User: How can a nanobody grip a patch where exposed strand backbone and hydrophobic side chains lie among charged groups? Any polar atom it buries gives up water and needs a new partner. The target is a cyclic nucleotide-binding domain-containing protein from Actinomycetota.

Target sequence: MADRRTSALGKVPLFAGLSQRQLKRLTQGTLDYEFPQGKRLVEQGQRGDTLFVLLEGSARVVRGGRTVARIGPGEYFGEVAVLDRRPRSASVVADTPVRCLVLHRDDVKKMISEEPATALAMLANLASRLRGD

Starting nanobody: QVQLVESGGGLVQAGGSLRLSCAASGFTFSFYTMGWYRQAPGKEREFVAAIGHTGSSAYYADSVKGRFTISRDNAKNTVYLQMNSLKPEDTAVYYCAVSNAGYIPLTDEYAYWGQGTQVTVSS

Folding the sequences together gives this model.
Amino acid sequence: MADRRTSALGKVPLFAGLSQRQLKRLTQGTLDYEFPQGKRLVEQGQRGDTLFVLLEGSARVVRGGRTVARIGPGEYFGEVAVLDRRPRSASVVADTPVRCLVLHRDDVKKMISEEPATALAMLANLASRLRGD
Amino acid sequence: QVQLVESGGGLVQAGGSLRLSCAASGFTFSFYTMGWYRQAPGKEREFVAAIGHTGSSAYYADSVKGRFTISRDNAKNTVYLQMNSLKPEDTAVYYCAVSNAGYIPLTDEYAYWGQGTQVTVSS
Repeated sequence: MADRRTSALGKVPLFAGLSQRQLKRLTQGTLDYEFPQGKRLVEQGQRGDTLFVLLEGSARVVRGGRTVARIGPGEYFGEVAVLDRRPRSASVVADTPVRCLVLHRDDVKKMISEEPATALAMLANLASRLRGD
Repeated sequence: QVQLVESGGGLVQAGGSLRLSCAASGFTFSFYTMGWYRQAPGKEREFVAAIGHTGSSAYYADSVKGRFTISRDNAKNTVYLQMNSLKPEDTAVYYCAVSNAGYIPLTDEYAYWGQGTQVTVSS
């Protein structure tokens, strides 16, 4: 499906309301990645700069050695990492083989540099979430 | 502002069924994970079920797996809990909750909570 990546990104709140053209620009810098069962996709305490959207399979969120959450198809993690390079608060480990869409901070920066209106749309989304709309 | 309003609770005989609803407003419902929790008198609030923002994944506590089904209707901004084969041990106040996470939290660290609806299962 040609729209799989844009559909997945459009369901992430940070990118809500972006046009199909804007979403396609984000996907130009993304690939579908496969990871085997047991792969640590992110590590607690490490600085991160990627957003993952899980397309297939399942993963778990581990904090301090304990599973605190589950991630299934259509779900995502690391949304803030594409804007803010804070250390990861938890590890994410594949429970099955997984397929993910991976978006790097550099891809977002490039799009914003080339089209600043996209940054304004993303700021509007963040403001809306703070107000509870 | 965020509002979560549960309904559908009541008194039911053991073995019976109830369907709980939670109407959500004040936020973009389709972007958020929704959960059901319950609290019996004198006990800690416990996880019952949660459903991801697209509705494609759901998780259940072992005690309700196979008997309860969580679902959501993003067009109606509503999450449901179908409760079948009810037992007296299911007696509790049931709470709807919403999470900002893009995945399903298994802890009770949800951002907003409803007022709850009482479910009483008699012998």

Model: The structures and binding effects discussed here are computed predictions, not experimental results. The nanobody's CDR3 loop pairs its backbone with that of target Val68, Arg70 and Tyr76. CDR2 lies against target Arg70, Pro73, Glu75 and Tyr76, while CDR1 reaches target Pro13, Ala16 and the chain's end, Gly132 and Asp133. Each step mutates the best design so far.

User: Binder Thr28, in CDR1, hydrogen bonds to the backbone of target Asp133. What does Thr28Ile do?

Model: It is predicted to be beneficial and is kept. Ile28 only grazes target Ser128, while binder Tyr112 now rests on target Gly132. The region may settle differently, though these contacts do not clearly explain the gain.

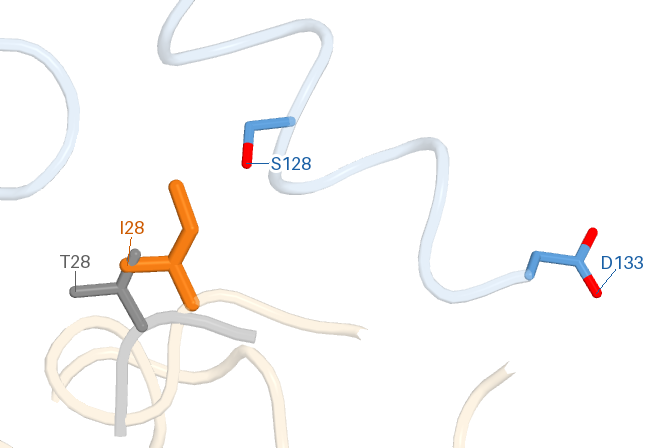
Thr28Ile beside target Ser128 and Asp133, with the old side chain gray, the new one orange and target residues blue. Each close-up shows one of several predicted models, with close polar atoms joined by dashes; a bond that most other predictions lack is treated as absent in the text.

User: In CDR2, binder Tyr59 lies against target Arg70. How does Tyr59Trp fare?

Model: Predicted binding is much weaker, so tyrosine stays. The variant cannot be placed reliably on the target. The larger indole may not fit beside the arginine, but that is an inference.

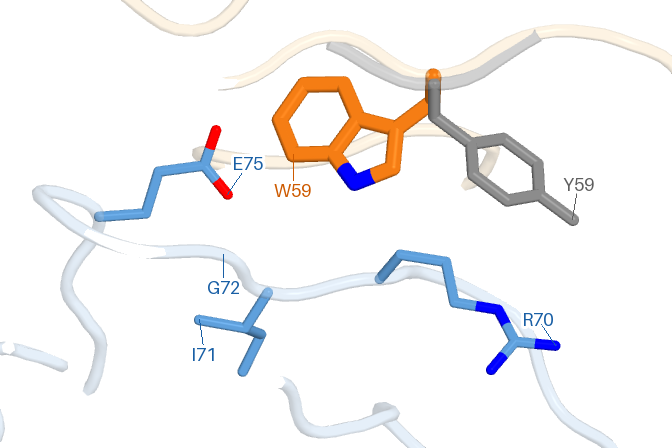
Tyr59Trp laid onto the earlier pose, near target Arg70, Ile71, Gly72 and Glu75.

User: What about Phe27Met with Tyr32Lys, both in CDR1? At this point Phe27 has no consistent target contact, and Tyr32 brushes target Ser128 and Arg129.

Model: The pair is superior by the score, and both carry forward. Lys32 hydrogen bonds to the backbone of target Asp133, which binder Met27 grazes and Ile28 now leans on. Binder Asn100, Tyr103 and Tyr112 lose contacts with target Arg129, Val61 and Gly132, respectively. A positive amine plausibly suits the acidic chain end, although this step cannot separate the mutations.

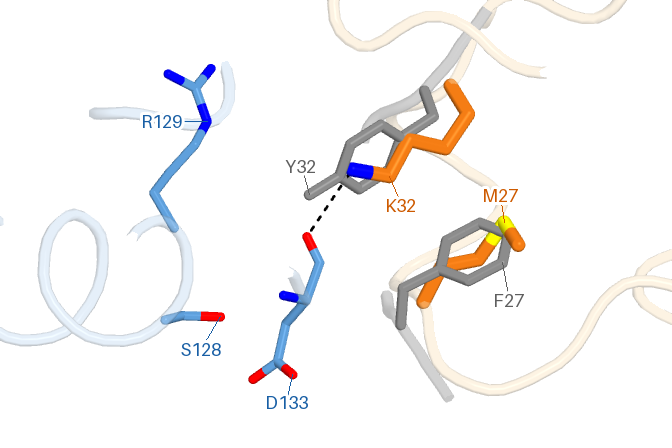
Tyr32Lys and Phe27Met with target Ser128, Arg129 and Asp133.

User: Binder Asn100, in CDR3, makes only glancing contact with target Tyr76. What happens with Asn100Tyr?

Model: This mutation is predicted to stabilize the complex and is retained. Tyr100 sits against target Gly132 and hydrogen bonds to its backbone. The longer side chain probably bridges a gap, and glycine leaves its backbone accessible to a flat ring.

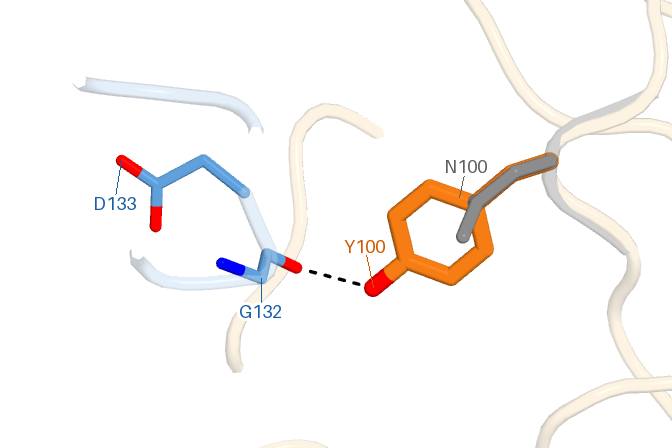
Asn100Tyr with target Gly132 and Asp133.

User: Binder Ser56 in CDR2 hydrogen bonds to the backbone of target Pro73, and Tyr103 in CDR3 nestles against target Ala69, Ile71 and Phe77. What of Ser56Val plus Tyr103Lys?

Model: Together they are predicted to be strongly deleterious, and both are dropped. No dependable binding arrangement emerges. Valine lacks serine's hydroxyl, and lysine brings charge to a hydrophobic patch, so either could be responsible.

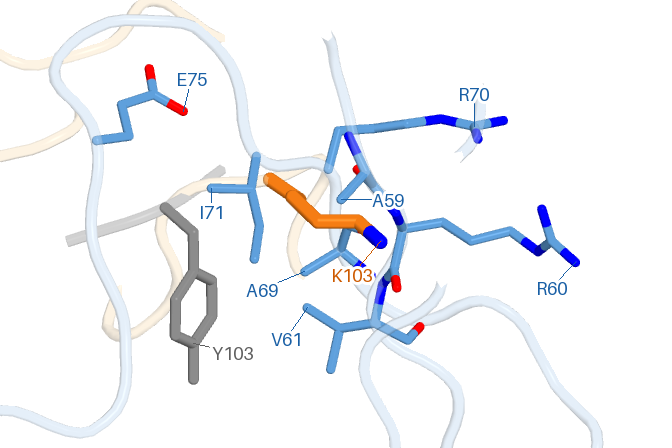
Tyr103Lys superimposed on the earlier pose, with target residues including Val61, Ala69 and Ile71.

User: And Tyr103Asp alone, replacing that same ring on target Ala69, Ile71 and Phe77?

Model: It is far inferior by the score, so Tyr103 remains. The nanobody's position becomes uncertain. Aspartate is probably too short to cover the patch, and burying its charge would be costly. The lysine variant is consistent with the same preference for an uncharged ring.

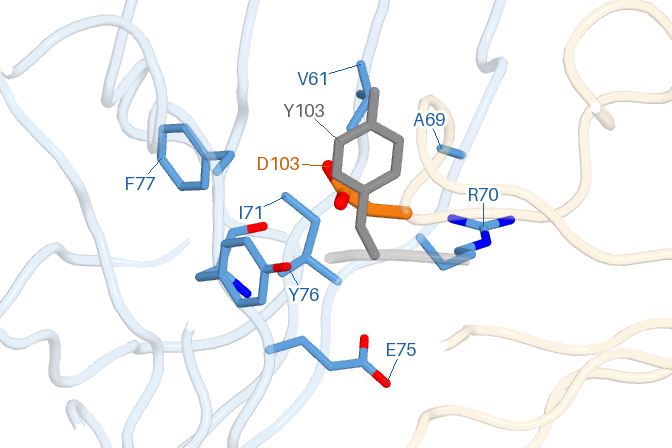
Tyr103Asp laid onto the earlier pose, with target residues including Ala69, Ile71 and Phe77.

User: Binder Ala101, in CDR3, just reaches target Tyr76. What does Ala101Ile give?

Model: Much weaker predicted binding, and alanine is kept. Ile101 still only skims that tyrosine, while binder Ile28 loses its backbone hydrogen bond and packing with target Asp133. The branched side chain may shift neighboring loops without gaining useful contact itself.

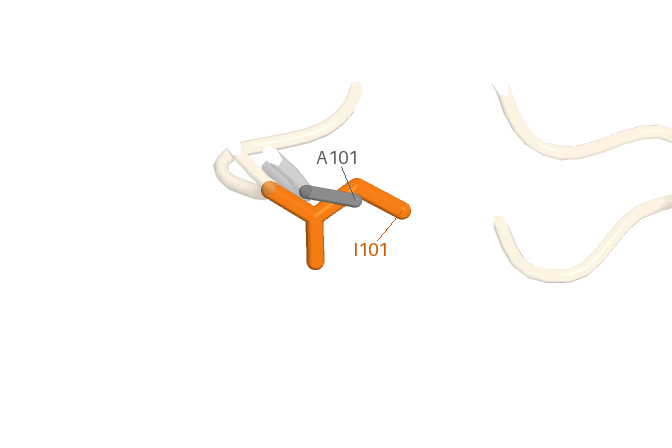
Ala101Ile, with no target residue close enough to be drawn.

User: Binder Ile104, also in CDR3, pairs backbones with target Arg70 and rests against target Glu75. How does Ile104His compare?

Model: It is predicted to destabilize the complex severely and is discarded. There is no trustworthy pose to inspect. A flat, polar imidazole may support the backbone pairing less well than isoleucine, whose branching favors an extended strand.

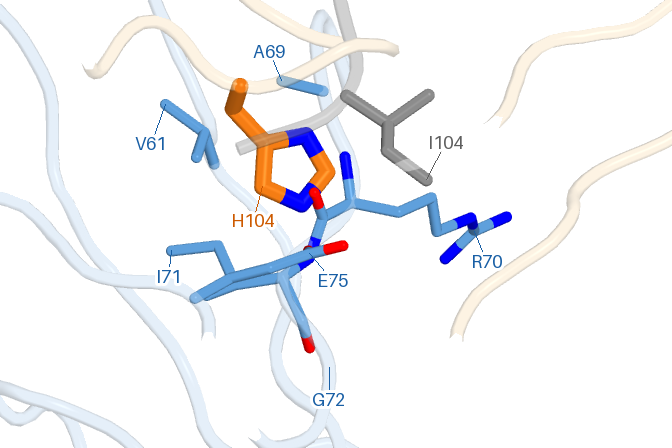
Ile104His overlaid on the earlier pose, with target residues including Arg70, Ile71 and Glu75.

User: Binder Lys32 hydrogen bonds to the backbone of target Asp133. What follows from Lys32Ile?

Model: Predicted binding is far weaker, so lysine stays. Ile32 finds no lasting contact, binder Tyr100 loses its hold on target Gly132, and binder Phe31 leaves target Lys11. This suggests that lysine's reach and amine help organize the surrounding interface.

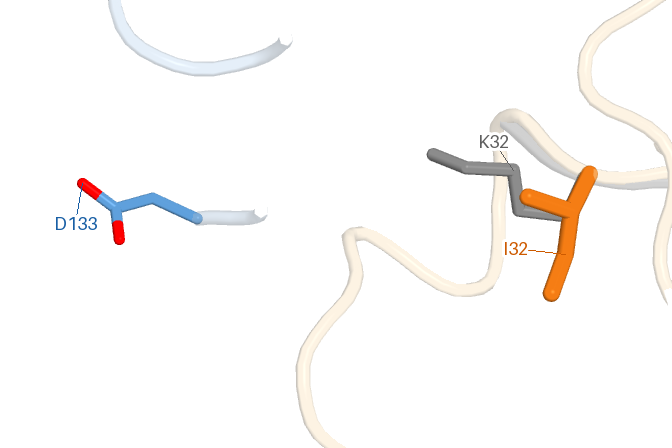
Lys32Ile with target Asp133.

User: Suppose Tyr59Val comes with Gly102Glu. Binder Tyr59 contacts target Arg70, and Gly102 in CDR3 pairs backbones with target Tyr76.

Model: That combination is far inferior by the score and is set aside. It yields no reliable pose. Valine could lose the packing on the arginine, and glutamate could crowd the backbone pairing, but their effects cannot be separated.

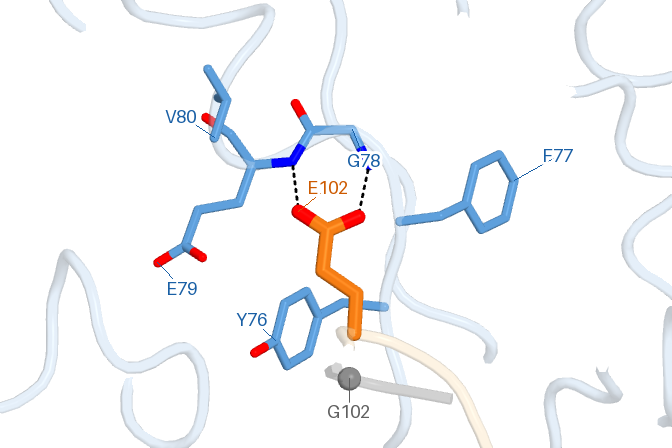
Gly102Glu with target Tyr76, Phe77, Gly78, Glu79 and Val80.

User: Binder Met27 grazes target Gly132 and Asp133, while Tyr100 packs and hydrogen bonds at that glycine. What do Met27Arg and Tyr100Arg do together?

Model: They are predicted to be highly deleterious, and neither is kept. The binding geometry is unresolved. Despite the acidic chain end, two arginines near binder Lys32 may concentrate too much positive charge, or losing the tyrosine ring may be what matters.

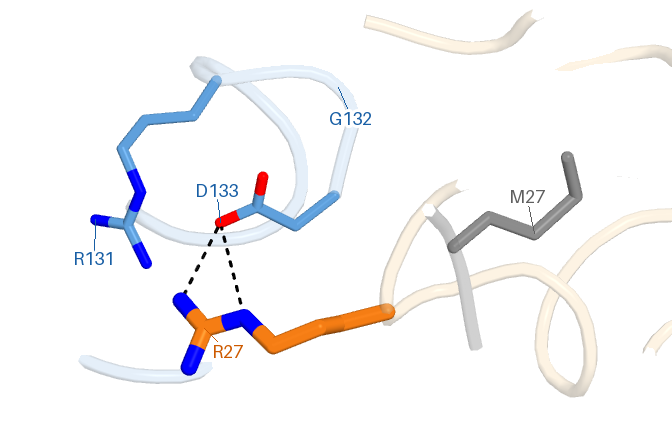
Met27Arg with target Arg131, Gly132 and Asp133.

User: In CDR1, binder Phe31 covers target Lys11, Pro13 and Ala16. What about Phe31Asp, with Met27Phe restoring the original residue near the target's chain end?

Model: Predicted binding becomes much weaker, and the pair is rejected. Phe27 lies against target Asp133, but Asp31 retains only target Pro13. Binder His53 trades target Glu75 and Tyr76 for Lys11, and binder Ser56 loses its bond to target Pro73. Removing the ring at 31 may unsettle CDR2 as well.

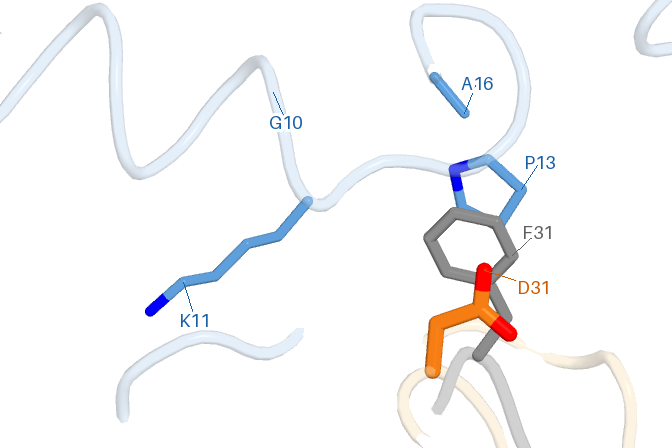
Phe31Asp with target Gly10, Lys11, Pro13 and Ala16.

User: Binder Leu106, in CDR3, pairs backbones with target Val68 and lies across Val68, Ala69 and Arg70. What is the effect of Leu106Gly?

Model: It is predicted to destabilize the complex greatly and is not adopted. The backbone bond survives, but the side-chain packing disappears. Binder Ile104 and Thr107 also lose contact with target Glu75 and Val68, respectively, although binder His53 gains a bond to the backbone of target Lys11. Glycine probably leaves the strand uncovered and loosens the loop.

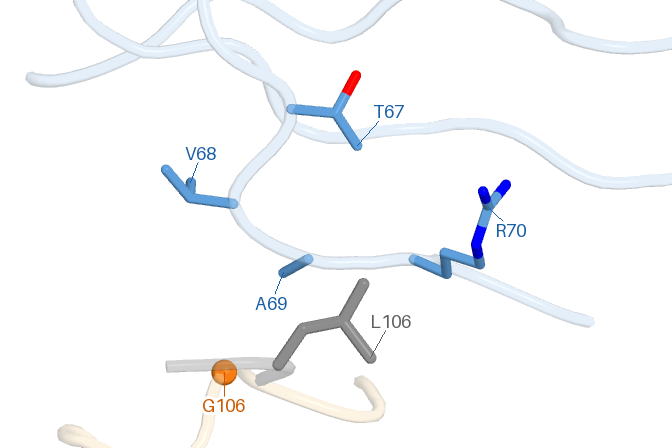
Leu106Gly with target Thr67, Val68, Ala69 and Arg70.

User: What if Met27Phe, near the target's chain end, accompanies Phe31Ser, replacing the ring on target Lys11, Pro13 and Ala16?

Model: The result is far inferior by the score, so Met27 and Phe31 stay. Phe27 again meets target Asp133, Ser31 scarcely reaches target Pro13, and binder Ser56 loses its bond to target Pro73. Since serine is neutral, lost hydrophobic coverage fits both variants better than charge does, though both also carry Met27Phe.

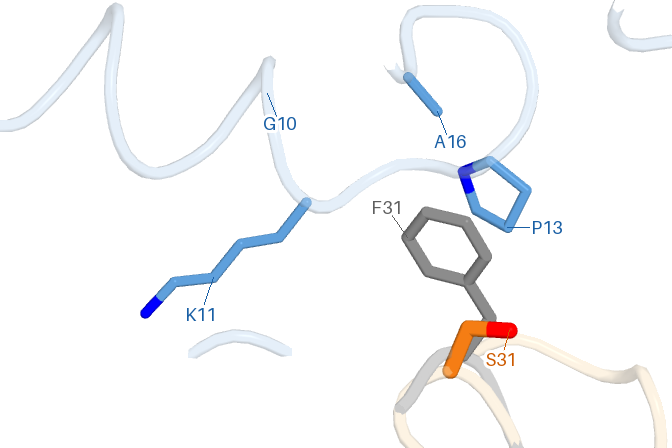
Phe31Ser with target Gly10, Lys11, Pro13 and Ala16.

User: With binder Leu106 still spanning target Val68, Ala69 and Arg70, how does Leu106Ile fare?

Model: Predicted binding is stronger, making this the best design so far. Ile106 keeps the backbone bond and confines its packing to target Val68, while binder His53 gains a hydrogen bond to the backbone of target Lys11. Isoleucine may favor the extended backbone while preserving leucine's bulk. The His53 bond is unlikely to suffice, since it also appears with glycine.

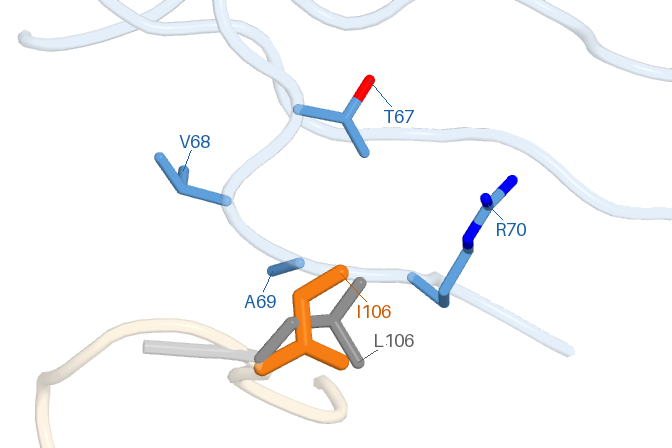
Leu106Ile with target Thr67, Val68, Ala69 and Arg70.

User: Binder Gly102 shares a backbone hydrogen bond with target Tyr76. What does Gly102Phe do on its own?

Model: It is predicted to be severely deleterious, and glycine remains. No convincing pose is found. Such a close backbone approach probably leaves little room for a side chain, which also fits the variant containing glutamate.

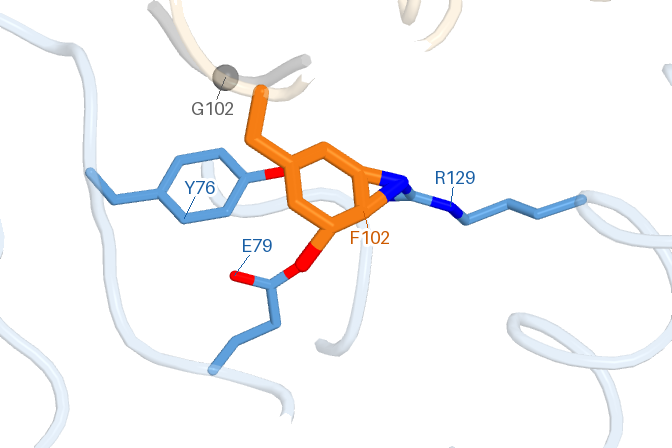
Gly102Phe with target Tyr76, Glu79 and Arg129.

User: Binder Ile106 both hydrogen bonds to and rests on target Val68. What about Ile106Val?

Model: Predicted binding is much weaker, so isoleucine is retained. Val106 makes the same kinds of contact, which leaves the large drop unexplained. Valine shares isoleucine's branching but has one carbon fewer, so size may matter along with shape.

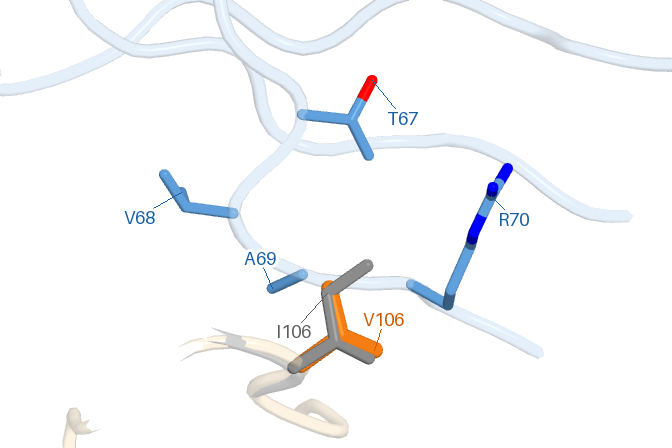
Ile106Val with target Thr67, Val68, Ala69 and Arg70.

User: Which design is best overall?

Model: The one carrying Phe27Met, Thr28Ile, Tyr32Lys, Asn100Tyr and Leu106Ile, which is far superior to the start by the score and has a confidently predicted interface.

Final nanobody: QVQLVESGGGLVQAGGSLRLSCAASGMIFSFKTMGWYRQAPGKEREFVAAIGHTGSSAYYADSVKGRFTISRDNAKNTVYLQMNSLKPEDTAVYYCAVSYAGYIPITDEYAYWGQGTQVTVSS

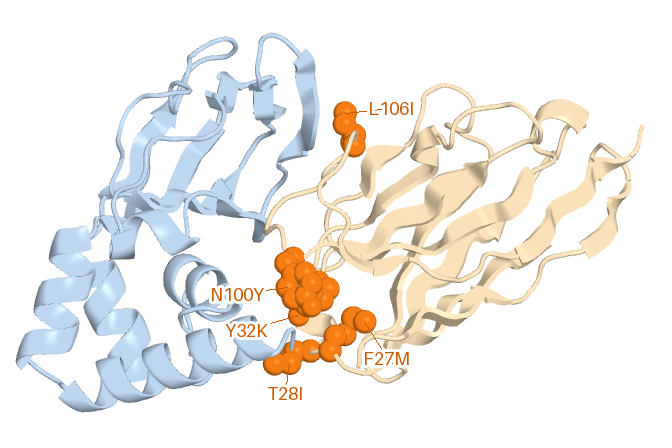
The final complex, with the target pale blue, the binder pale orange and side chains that differ from the start as orange spheres.

User: What does this target want from a binder?

Model: The predictions favor a CDR3 that pairs backbones with target Tyr76, Arg70 and Val68, using glycine at binder position 102 and isoleucines at 104 and 106. They also favor a small residue at 101 and aromatic coverage: Tyr103 on target Ala69, Ile71 and Phe77, Tyr59 on target Arg70, and probably Phe31 around target Pro13.

At the target's chain end, the preferred set is a hydrophobic Ile28, a positive Lys32 and a hydrogen-bonding Tyr100. Binder His53, Ser56 and Thr107 add contacts, and Asp108 forms the salt bridge to target Arg63 initially made by Glu109, but their individual contributions are untested.

The predictions argue against bulk at binder positions 101 and 102, charge at 103, histidine at 104, tryptophan at 59, isoleucine at 32, and smaller side chains at 106 and probably 31.